# Mutating a minibinder against an MmcQ/YjbR family protein

The target is an MmcQ/YjbR family DNA-binding protein from Gammaproteobacteria.

Target sequence: MDYENTRSYLLSQPEAIEDFPFGLDVAVMKIGGKMFATLTEKDGMASTNLKCDPHEALMLRDIFSAVKPGYHMNKSHWNTVVLDGSVPVGEIERMIDRSYALVVKNLRKAERWALEIRHGKAVLYR

Starting binder: MSRKYRPGDEPMDVIMEGKAEDPEFRKFFDEVVAELKKKHKGDASEVMGSFSSKPVSDLLIDKYNEILRRKQ

Here is the predicted structure of the unmutated complex.
Amino acid sequence: MDYENTRSYLLSQPEAIEDFPFGLDVAVMKIGGKMFATLTEKDGMASTNLKCDPHEALMLRDIFSAVKPGYHMNKSHWNTVVLDGSVPVGEIERMIDRSYALVVKNLRKAERWALEIRHGKAVLYR
Amino acid sequence: MSRKYRPGDEPMDVIMEGKAEDPEFRKFFDEVVAELKKKHKGDASEVMGSFSSKPVSDLLIDKYNEILRRKQ
């Protein structure tokens, strides 16, 4: 999965927005004002930071060499996925869905409920 | 800015919420970004990494709490 396809999938999440709070080289994907992903490209190699359950994060790092402790992020709760083609597209999409879901579940109750009413839990919490 | 710390919140969550909700905090956030850009020659990844570091995150959290106290 390349930079552009990853960006498209990240922005396909309900009400996701793209921001550049630190500069144009790092795309920050947000829901409800909270970060659920970053996307970078350096020297022709893309990578994405994704929030992850700490136990699942360790398992994914064991399975995939391209999944690493979060770069410039809390390493217990974030993974970096190097988009070098070694991680199957379906696994990248699943990790994005899980990151988005974790962040939505931690939004303030009013914001979370509004999203659930507009989109349905099945769409938000894949 | 009425949000108190919640389980699962990270300093970055609080900082991003403050930036979105409070114009005074947003101005401070942008000033810190501007200073870090000078230090890191515009490298946004290094600026982000600095925001994840304890000295910078503490600075931002302290400013957030200062503003919150003044507006109560």

All structures and binding effects here are computed estimates that would still have to be confirmed by experiment.

## Round 1: E17D

E17D is expected to reduce affinity relative to the starting binder, which remains the reference. In binder helix 1, Glu17 forms a salt bridge with target Arg108. The shorter Asp17 pairs with target Lys34 instead, while binder Asp9 loses its own bridge to that lysine. Keeping the charge seems insufficient when the reach changes.

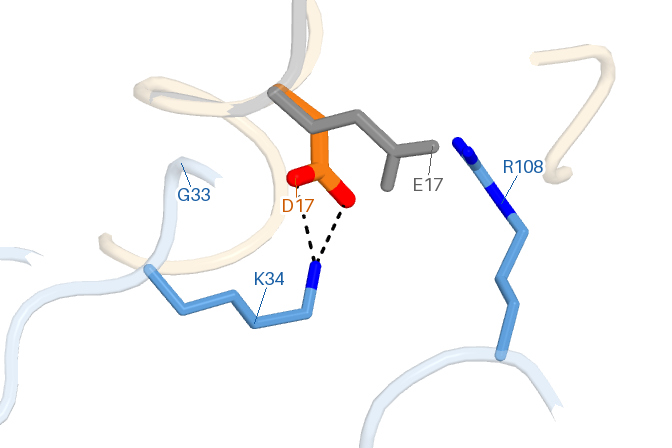
E17D with the old side chain in gray, the new one in orange, and target Gly33, Lys34 and Arg108 in blue. These views use one predicted model apiece and draw its polar contacts as dashes; the text follows the consensus of the predictions, so the two can differ.

## Round 2: D9E

With D9E, the modelled interaction gets stronger, and this design becomes the reference. Glu9, in the loop before binder helix 1, keeps the salt bridge to target Lys34, although binder positions 6 and 9 both lose hydrogen bonds to target Asn106. The extra methylene may let the carboxylate meet the lysine more comfortably, but the contacts alone don't explain the gain.

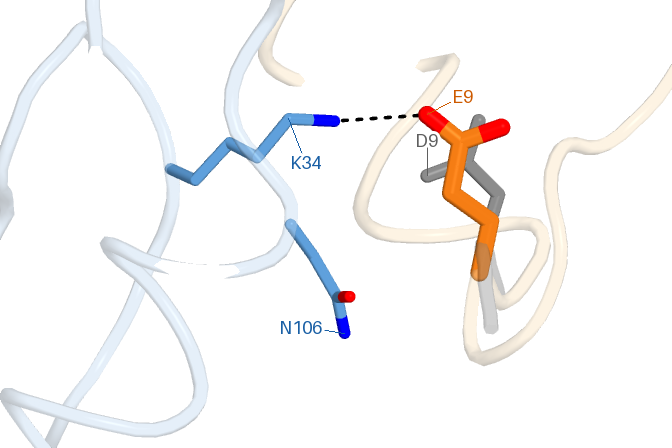
D9E beside target Lys34 and Asn106.

## Round 3: A44N

A44N ranks much lower than the reference. Ala44, in binder helix 3, nestles against target Phe22, Gly23, Asp25 and Val26. Asparagine adds hydrogen bonds to Asp25 and the Phe22 backbone but gives up Val26, and binder Met48 shifts from target Met73 to Val26. The new bonds probably cannot pay for crowding a snug site with a polar amide.

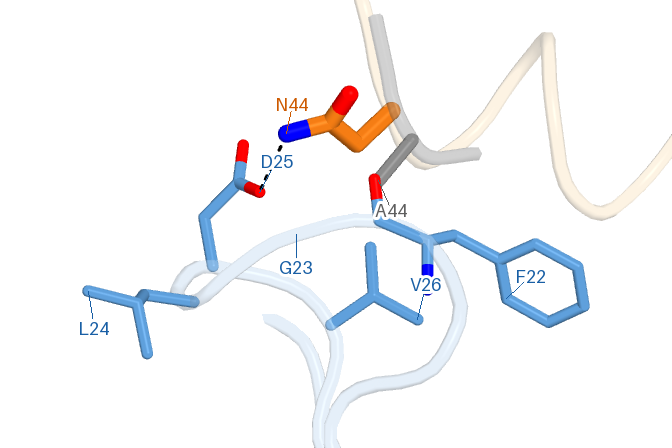
A44N against the target loop from Phe22 to Val26.

## Round 4: R3S+A44R+V47A+S52Y

The modelled interface deteriorates sharply with R3S+A44R+V47A+S52Y. No reliable bound arrangement emerges, so only the old contacts offer clues. Binder Val47 rests on target Phe22, and binder Ser52 hydrogen-bonds to the backbone of target His72. Disturbing both while forcing arginine into Ala44's space could unseat helix 3, though the effects can't be separated.

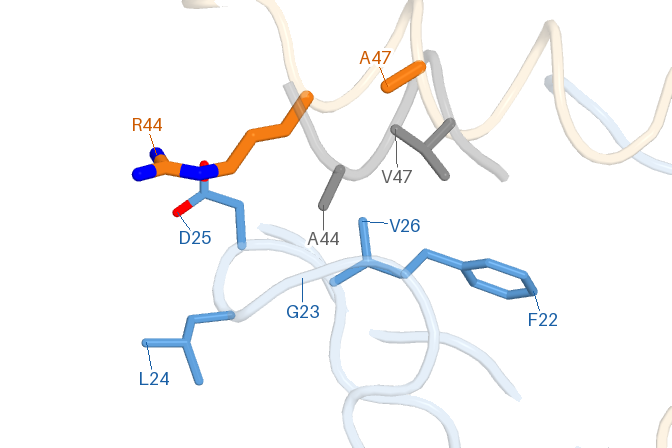
A44R and V47A overlaid on the reference pose, with target Phe22 through Val26.

## Round 5: G8I+K19Y+E46K+S53K

G8I+K19Y+E46K+S53K leaves predicted affinity about the same and is not carried forward. Binder position 19 trades a salt bridge with target Asp19 for packing on target Pro21, and no longer holds a positive charge near target Lys30. Binder Ile8 lacks the backbone hydrogen bond that glycine makes to target Lys51, and the new lysines make little or no contact. Gains and losses may simply cancel.

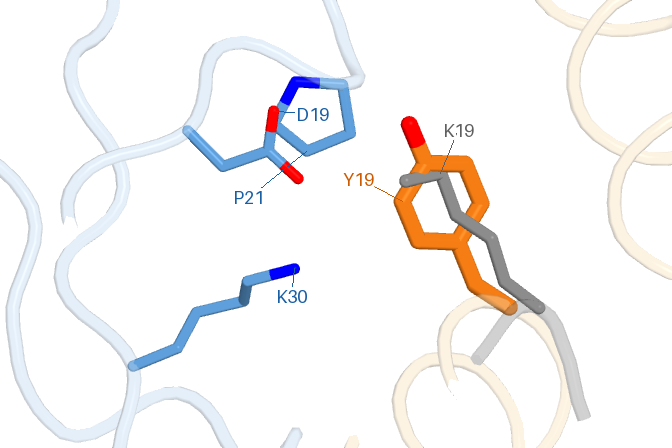
K19Y near target Asp19, Pro21 and Lys30.

## Round 6: K37P

K37P is expected to hurt badly. Both the old and new residues only graze the target, but they sit in binder helix 2, where proline cannot donate the usual backbone hydrogen bond. A distorted helix could explain the distant losses: binder Met16 leaves target Phe22, and binder Lys19 loses its bridge to target Asp19.

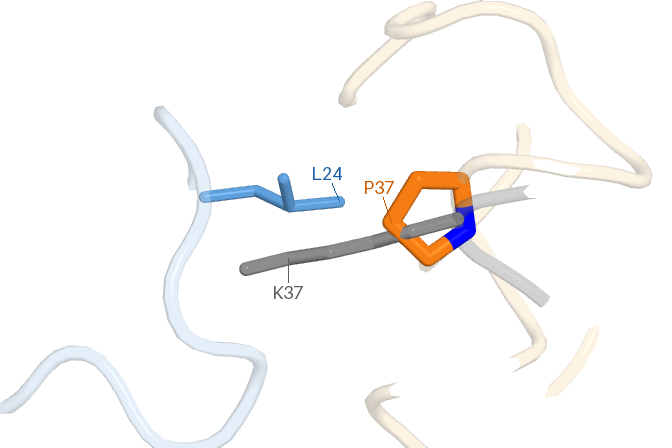
K37P near target Leu24, with the old binder overlaid on the new pose.

## Round 7: R6V+E10T+A44G+G49T

R6V+E10T+A44G+G49T ranks far lower, and its placement on the target is uncertain. In the reference, binder Glu10 lies against target Asn74 and hydrogen-bonds to target Trp78, which threonine may be too short to reach. Glycine at binder position 44 also removes a well-packed methyl group and tends to loosen helices. Either could contribute.

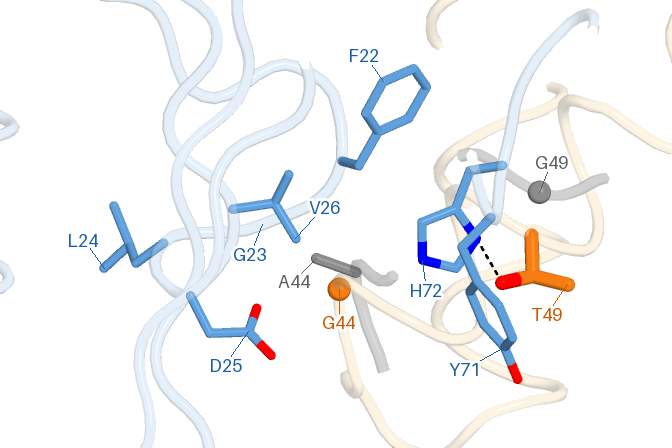
A44G and G49T with target Phe22 through Val26, Tyr71 and His72.

## Round 8: V33P

V33P makes the modelled interaction much weaker, with no dependable binding mode. Binder Val33 only brushes target Pro21 and Phe22, so there is little direct contact to lose. Proline probably disrupts helix 2, along with any support that valine gives the binding face.

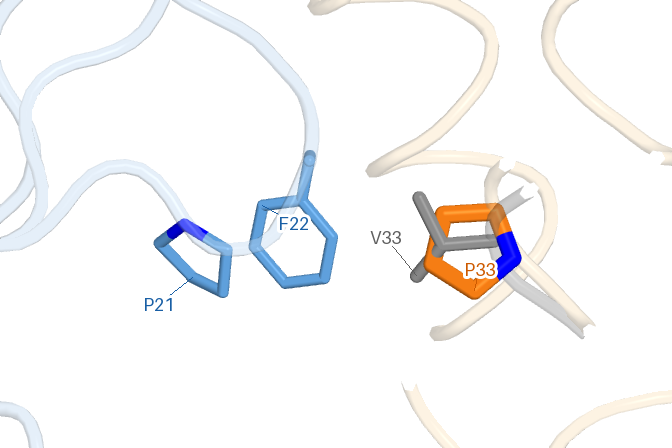
V33P next to target Pro21 and Phe22.

## Round 9: M16Y+F29I+K37Q+M48K

A large drop in affinity is predicted for M16Y+F29I+K37Q+M48K, which cannot be placed with confidence. The reference binder's Met16, Phe29 and Met48 together cover target Pro21, Phe22, Met35 and Met73. Putting a charged lysine into this greasy patch looks costly, but the reshaped neighbours could matter as much.

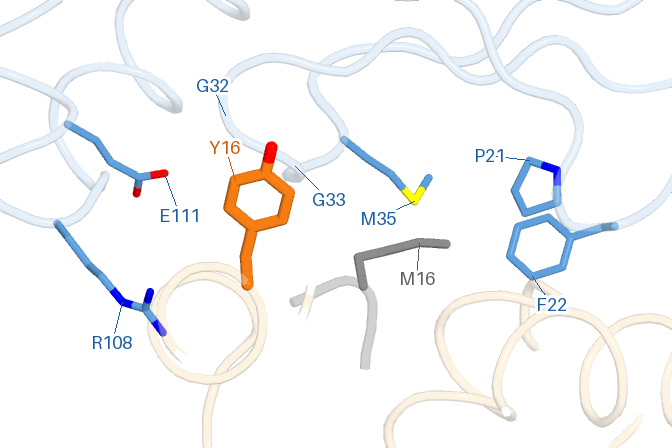
M16Y overlaid on the reference pose, with target residues including Pro21, Phe22 and Met35.

## Round 10: F29L

F29L is expected to reduce affinity substantially. Phe29 reaches from binder helix 2 to target Pro21, whereas leucine finds no lasting contact. Aromatic faces pack well against proline rings, so this position appears to need phenylalanine's shape and reach as well as its hydrophobicity.

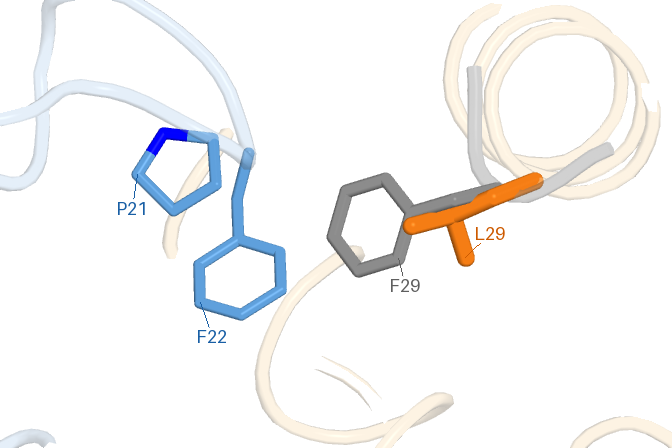
F29L with target Pro21 and Phe22.

## Round 11: V33M+A44S+S45A+F51M

With V33M+A44S+S45A+F51M, the modelled interface deteriorates. Both new methionines touch target Phe22, and binder Ser44 hydrogen-bonds to the backbone of the same target loop. Meanwhile, binder Glu10 loses target Asn74 and binder Lys19 loses target Asp19. The local additions may come at the expense of the fit elsewhere.

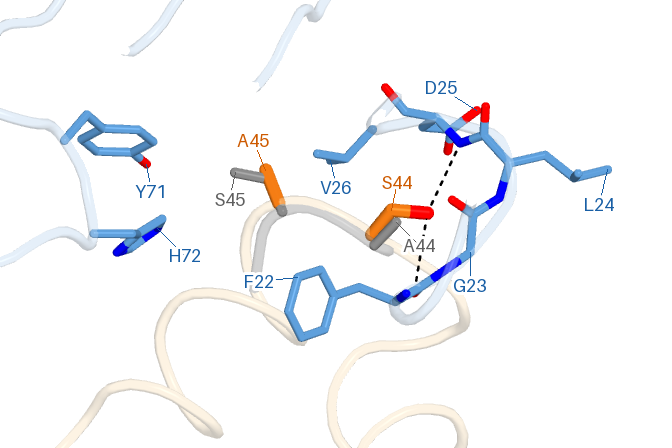
A44S and S45A beside target Phe22 through Val26, Tyr71 and His72.

## Round 12: E10I

E10I ranks far below the reference. Glutamate's contacts with target Asn74 and Trp78 disappear, and isoleucine makes no steady replacement. Binder Gly8 also loses its backbone hydrogen bond to target Lys51, suggesting that Glu10 anchors this binder loop through polar chemistry a hydrocarbon cannot supply.

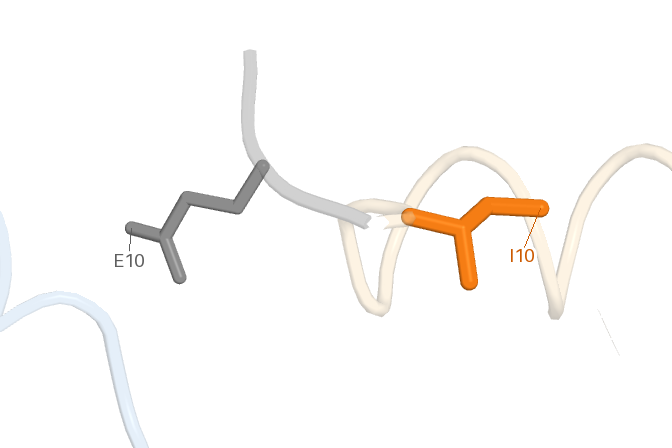
E10I with the old binder overlaid on the new pose and no target residue close enough to draw.

## Round 13: M12F

The modelled interaction weakens greatly with M12F. Met12, in binder helix 1, lies against target Phe22 and Met35. Phenylalanine keeps Phe22 but exchanges Met35 for target Pro21 and Lys30, while binder Met16 loses Pro21. A rigid ring probably cannot follow the contour that flexible methionine fits.

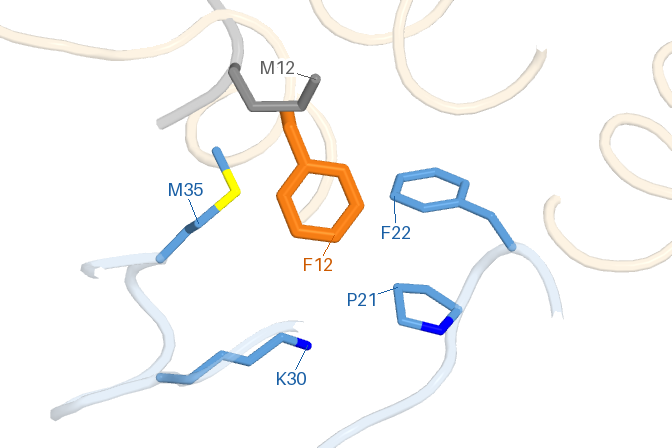
M12F among target Pro21, Phe22, Lys30 and Met35.

## Round 14: E9Q+M12L+S45D+V47A

E9Q+M12L+S45D+V47A is expected to hurt severely, and yields no trustworthy complex. Binder Gln9 lacks the charge for a salt bridge to target Lys34, while M12L and V47A alter side chains that surround target Phe22. Electrostatics and packing may both suffer, but no single mutation can be blamed.

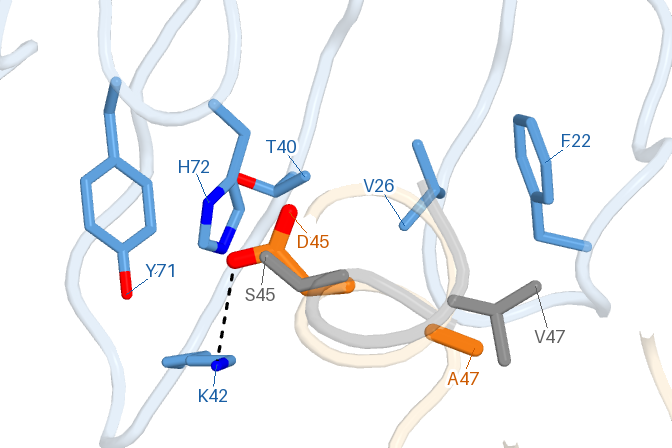
S45D and V47A with target residues including Phe22, Val26, Tyr71 and His72.

## Round 15: P7F+E10M+K37F+A44R

Predicted affinity falls steeply for P7F+E10M+K37F+A44R, and the bound geometry is unresolved. The binder loses the Glu10 carboxylate that bonds to target Trp78 and gains bulk at position 44. Rounds 3 and 12 make both plausible causes, while the effect of the added phenylalanines is unknown.

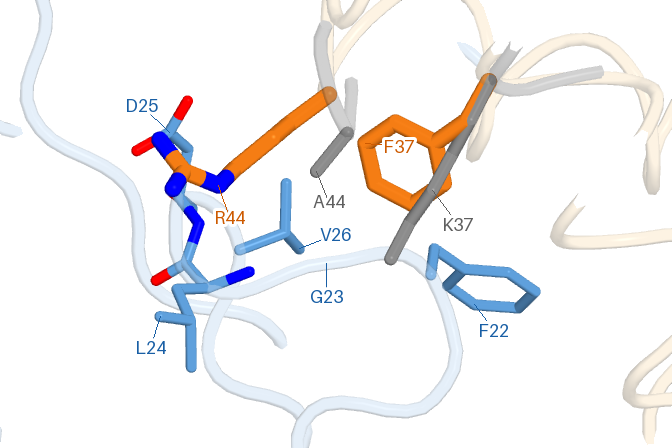
A44R and K37F overlaid on the reference pose, beside target Phe22 through Val26.

## Round 16: V33A

V33A ranks much lower. Alanine loses valine's light touch on target Pro21 and Phe22, and binder Glu10 and Lys19 lose target Asn74 and Asp19, respectively. Since alanine suits helices, backbone disruption is an unlikely cause this time. Valine's bulk may instead brace the binding face.

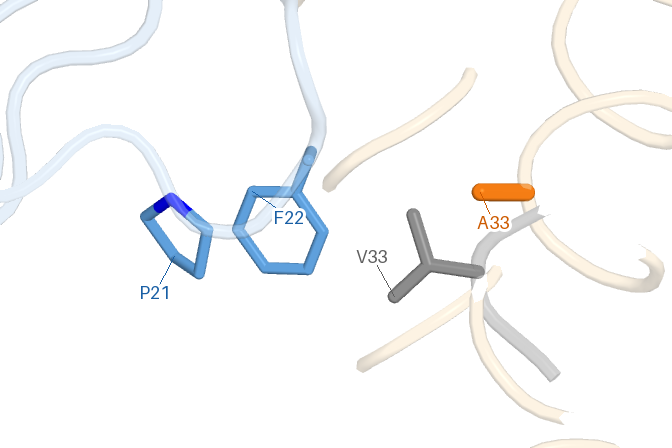
V33A near target Pro21 and Phe22.

## Round 17: A44Q

The modelled interface deteriorates markedly with A44Q. Of alanine's partners on the target loop, glutamine retains only Asp25. Target Phe22 gains contacts with binder Val33 and Lys37 but loses binder Met12. As with asparagine, the larger side chain seems to force a poorer fit.

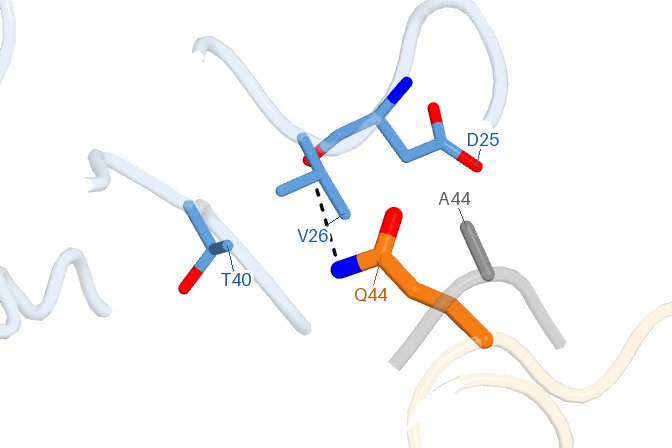
A44Q with target Asp25, Val26 and Thr40, and the old binder overlaid on the new pose.

## Round 18: E9D+D13E+E17R+A44R

E9D+D13E+E17R+A44R is expected to reduce affinity greatly, with no convincing docked structure. It undoes D9E, lengthens binder Asp13, which pairs with target Lys51 in the reference, and reverses the charge facing target Arg108. Repulsion there and crowding at binder position 44 are reasonable suspects, though neither is isolated.

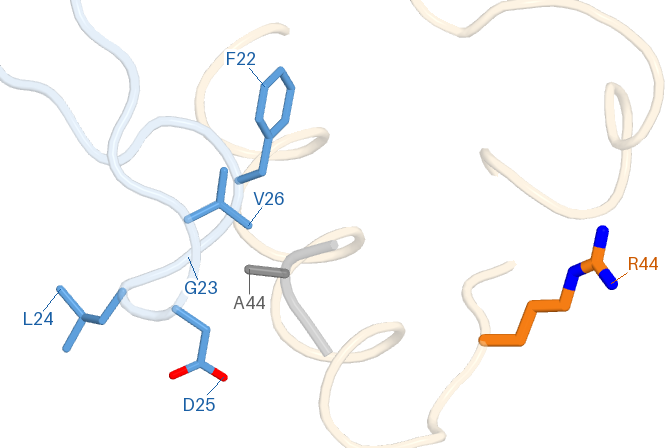
A44R overlaid on the reference pose, against target Phe22 through Val26.

## Round 19: K19Y+D30Y+S45M+L60M

K19Y+D30Y+S45M+L60M is expected to enhance affinity and becomes the reference. Where binder Ser45 only skims the surface, Met45 packs against target Val26, Thr40, Tyr71 and His72, and neighbouring binder Glu46 gains a hydrogen bond to His72. Binder Tyr19 replaces the salt bridge to target Asp19 with a hydrogen bond, lies against target Pro21 and removes the like charge near target Lys30.

Binder Tyr30 hardly reaches Pro21, and Met60 in helix 4 has no steady target contact. Filling the space around position 45 is an attractive explanation, especially as K19Y also appears in the neutral round 5, but the gain belongs to the set as a whole.

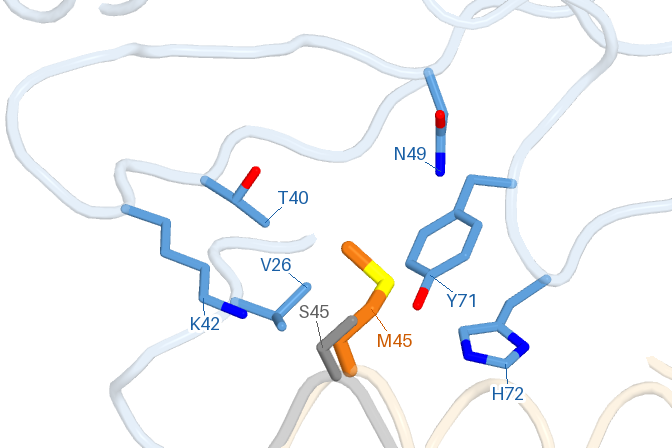
S45M with target Val26, Thr40, Lys42, Asn49, Tyr71 and His72.

## What this target wants from a binder

The best design carries D9E+K19Y+D30Y+S45M+L60M. It ranks far higher than the start, and its interface is predicted with confidence.

Final binder: MSRKYRPGEEPMDVIMEGYAEDPEFRKFFYEVVAELKKKHKGDAMEVMGSFSSKPVSDLMIDKYNEILRRKQ

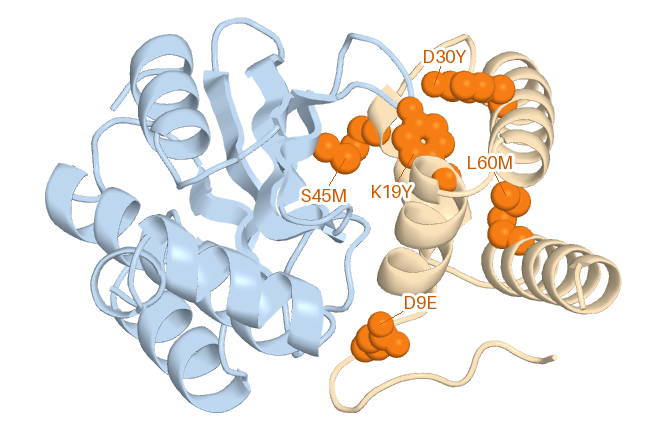
The final complex, with the target in pale blue, the binder in pale orange and side chains that differ from the start as orange spheres.

The predictions favor a closely fitted hydrophobic cradle around target Pro21 and Phe22, built from binder Met12, Phe29, Val47, Met48 and Phe51. Shape matters within it: methionine is preferred to phenylalanine at 12, and phenylalanine to leucine at 29. On binder helix 3, they favor a small alanine at 44 against the target loop. The best combination also has a long nonpolar side chain at 45, reaching target Tyr71 and His72, and a tyrosine at 19.

Around that core, the favored binder has glutamate at 9 for target Lys34 and at 10 for target Asn74 and Trp78. Binder Glu21 pairs with target Arg108, while binder Glu46 and Ser52 hydrogen-bond to target His72. Glutamate also ranks above aspartate at binder position 17, although its salt bridge is not among the final contacts.

The predictions argue against proline in binder helix 2, shrinking Val33, swapping Glu10 for a hydrophobic residue, and enlarging Ala44, even when the larger residue brings new hydrogen bonds.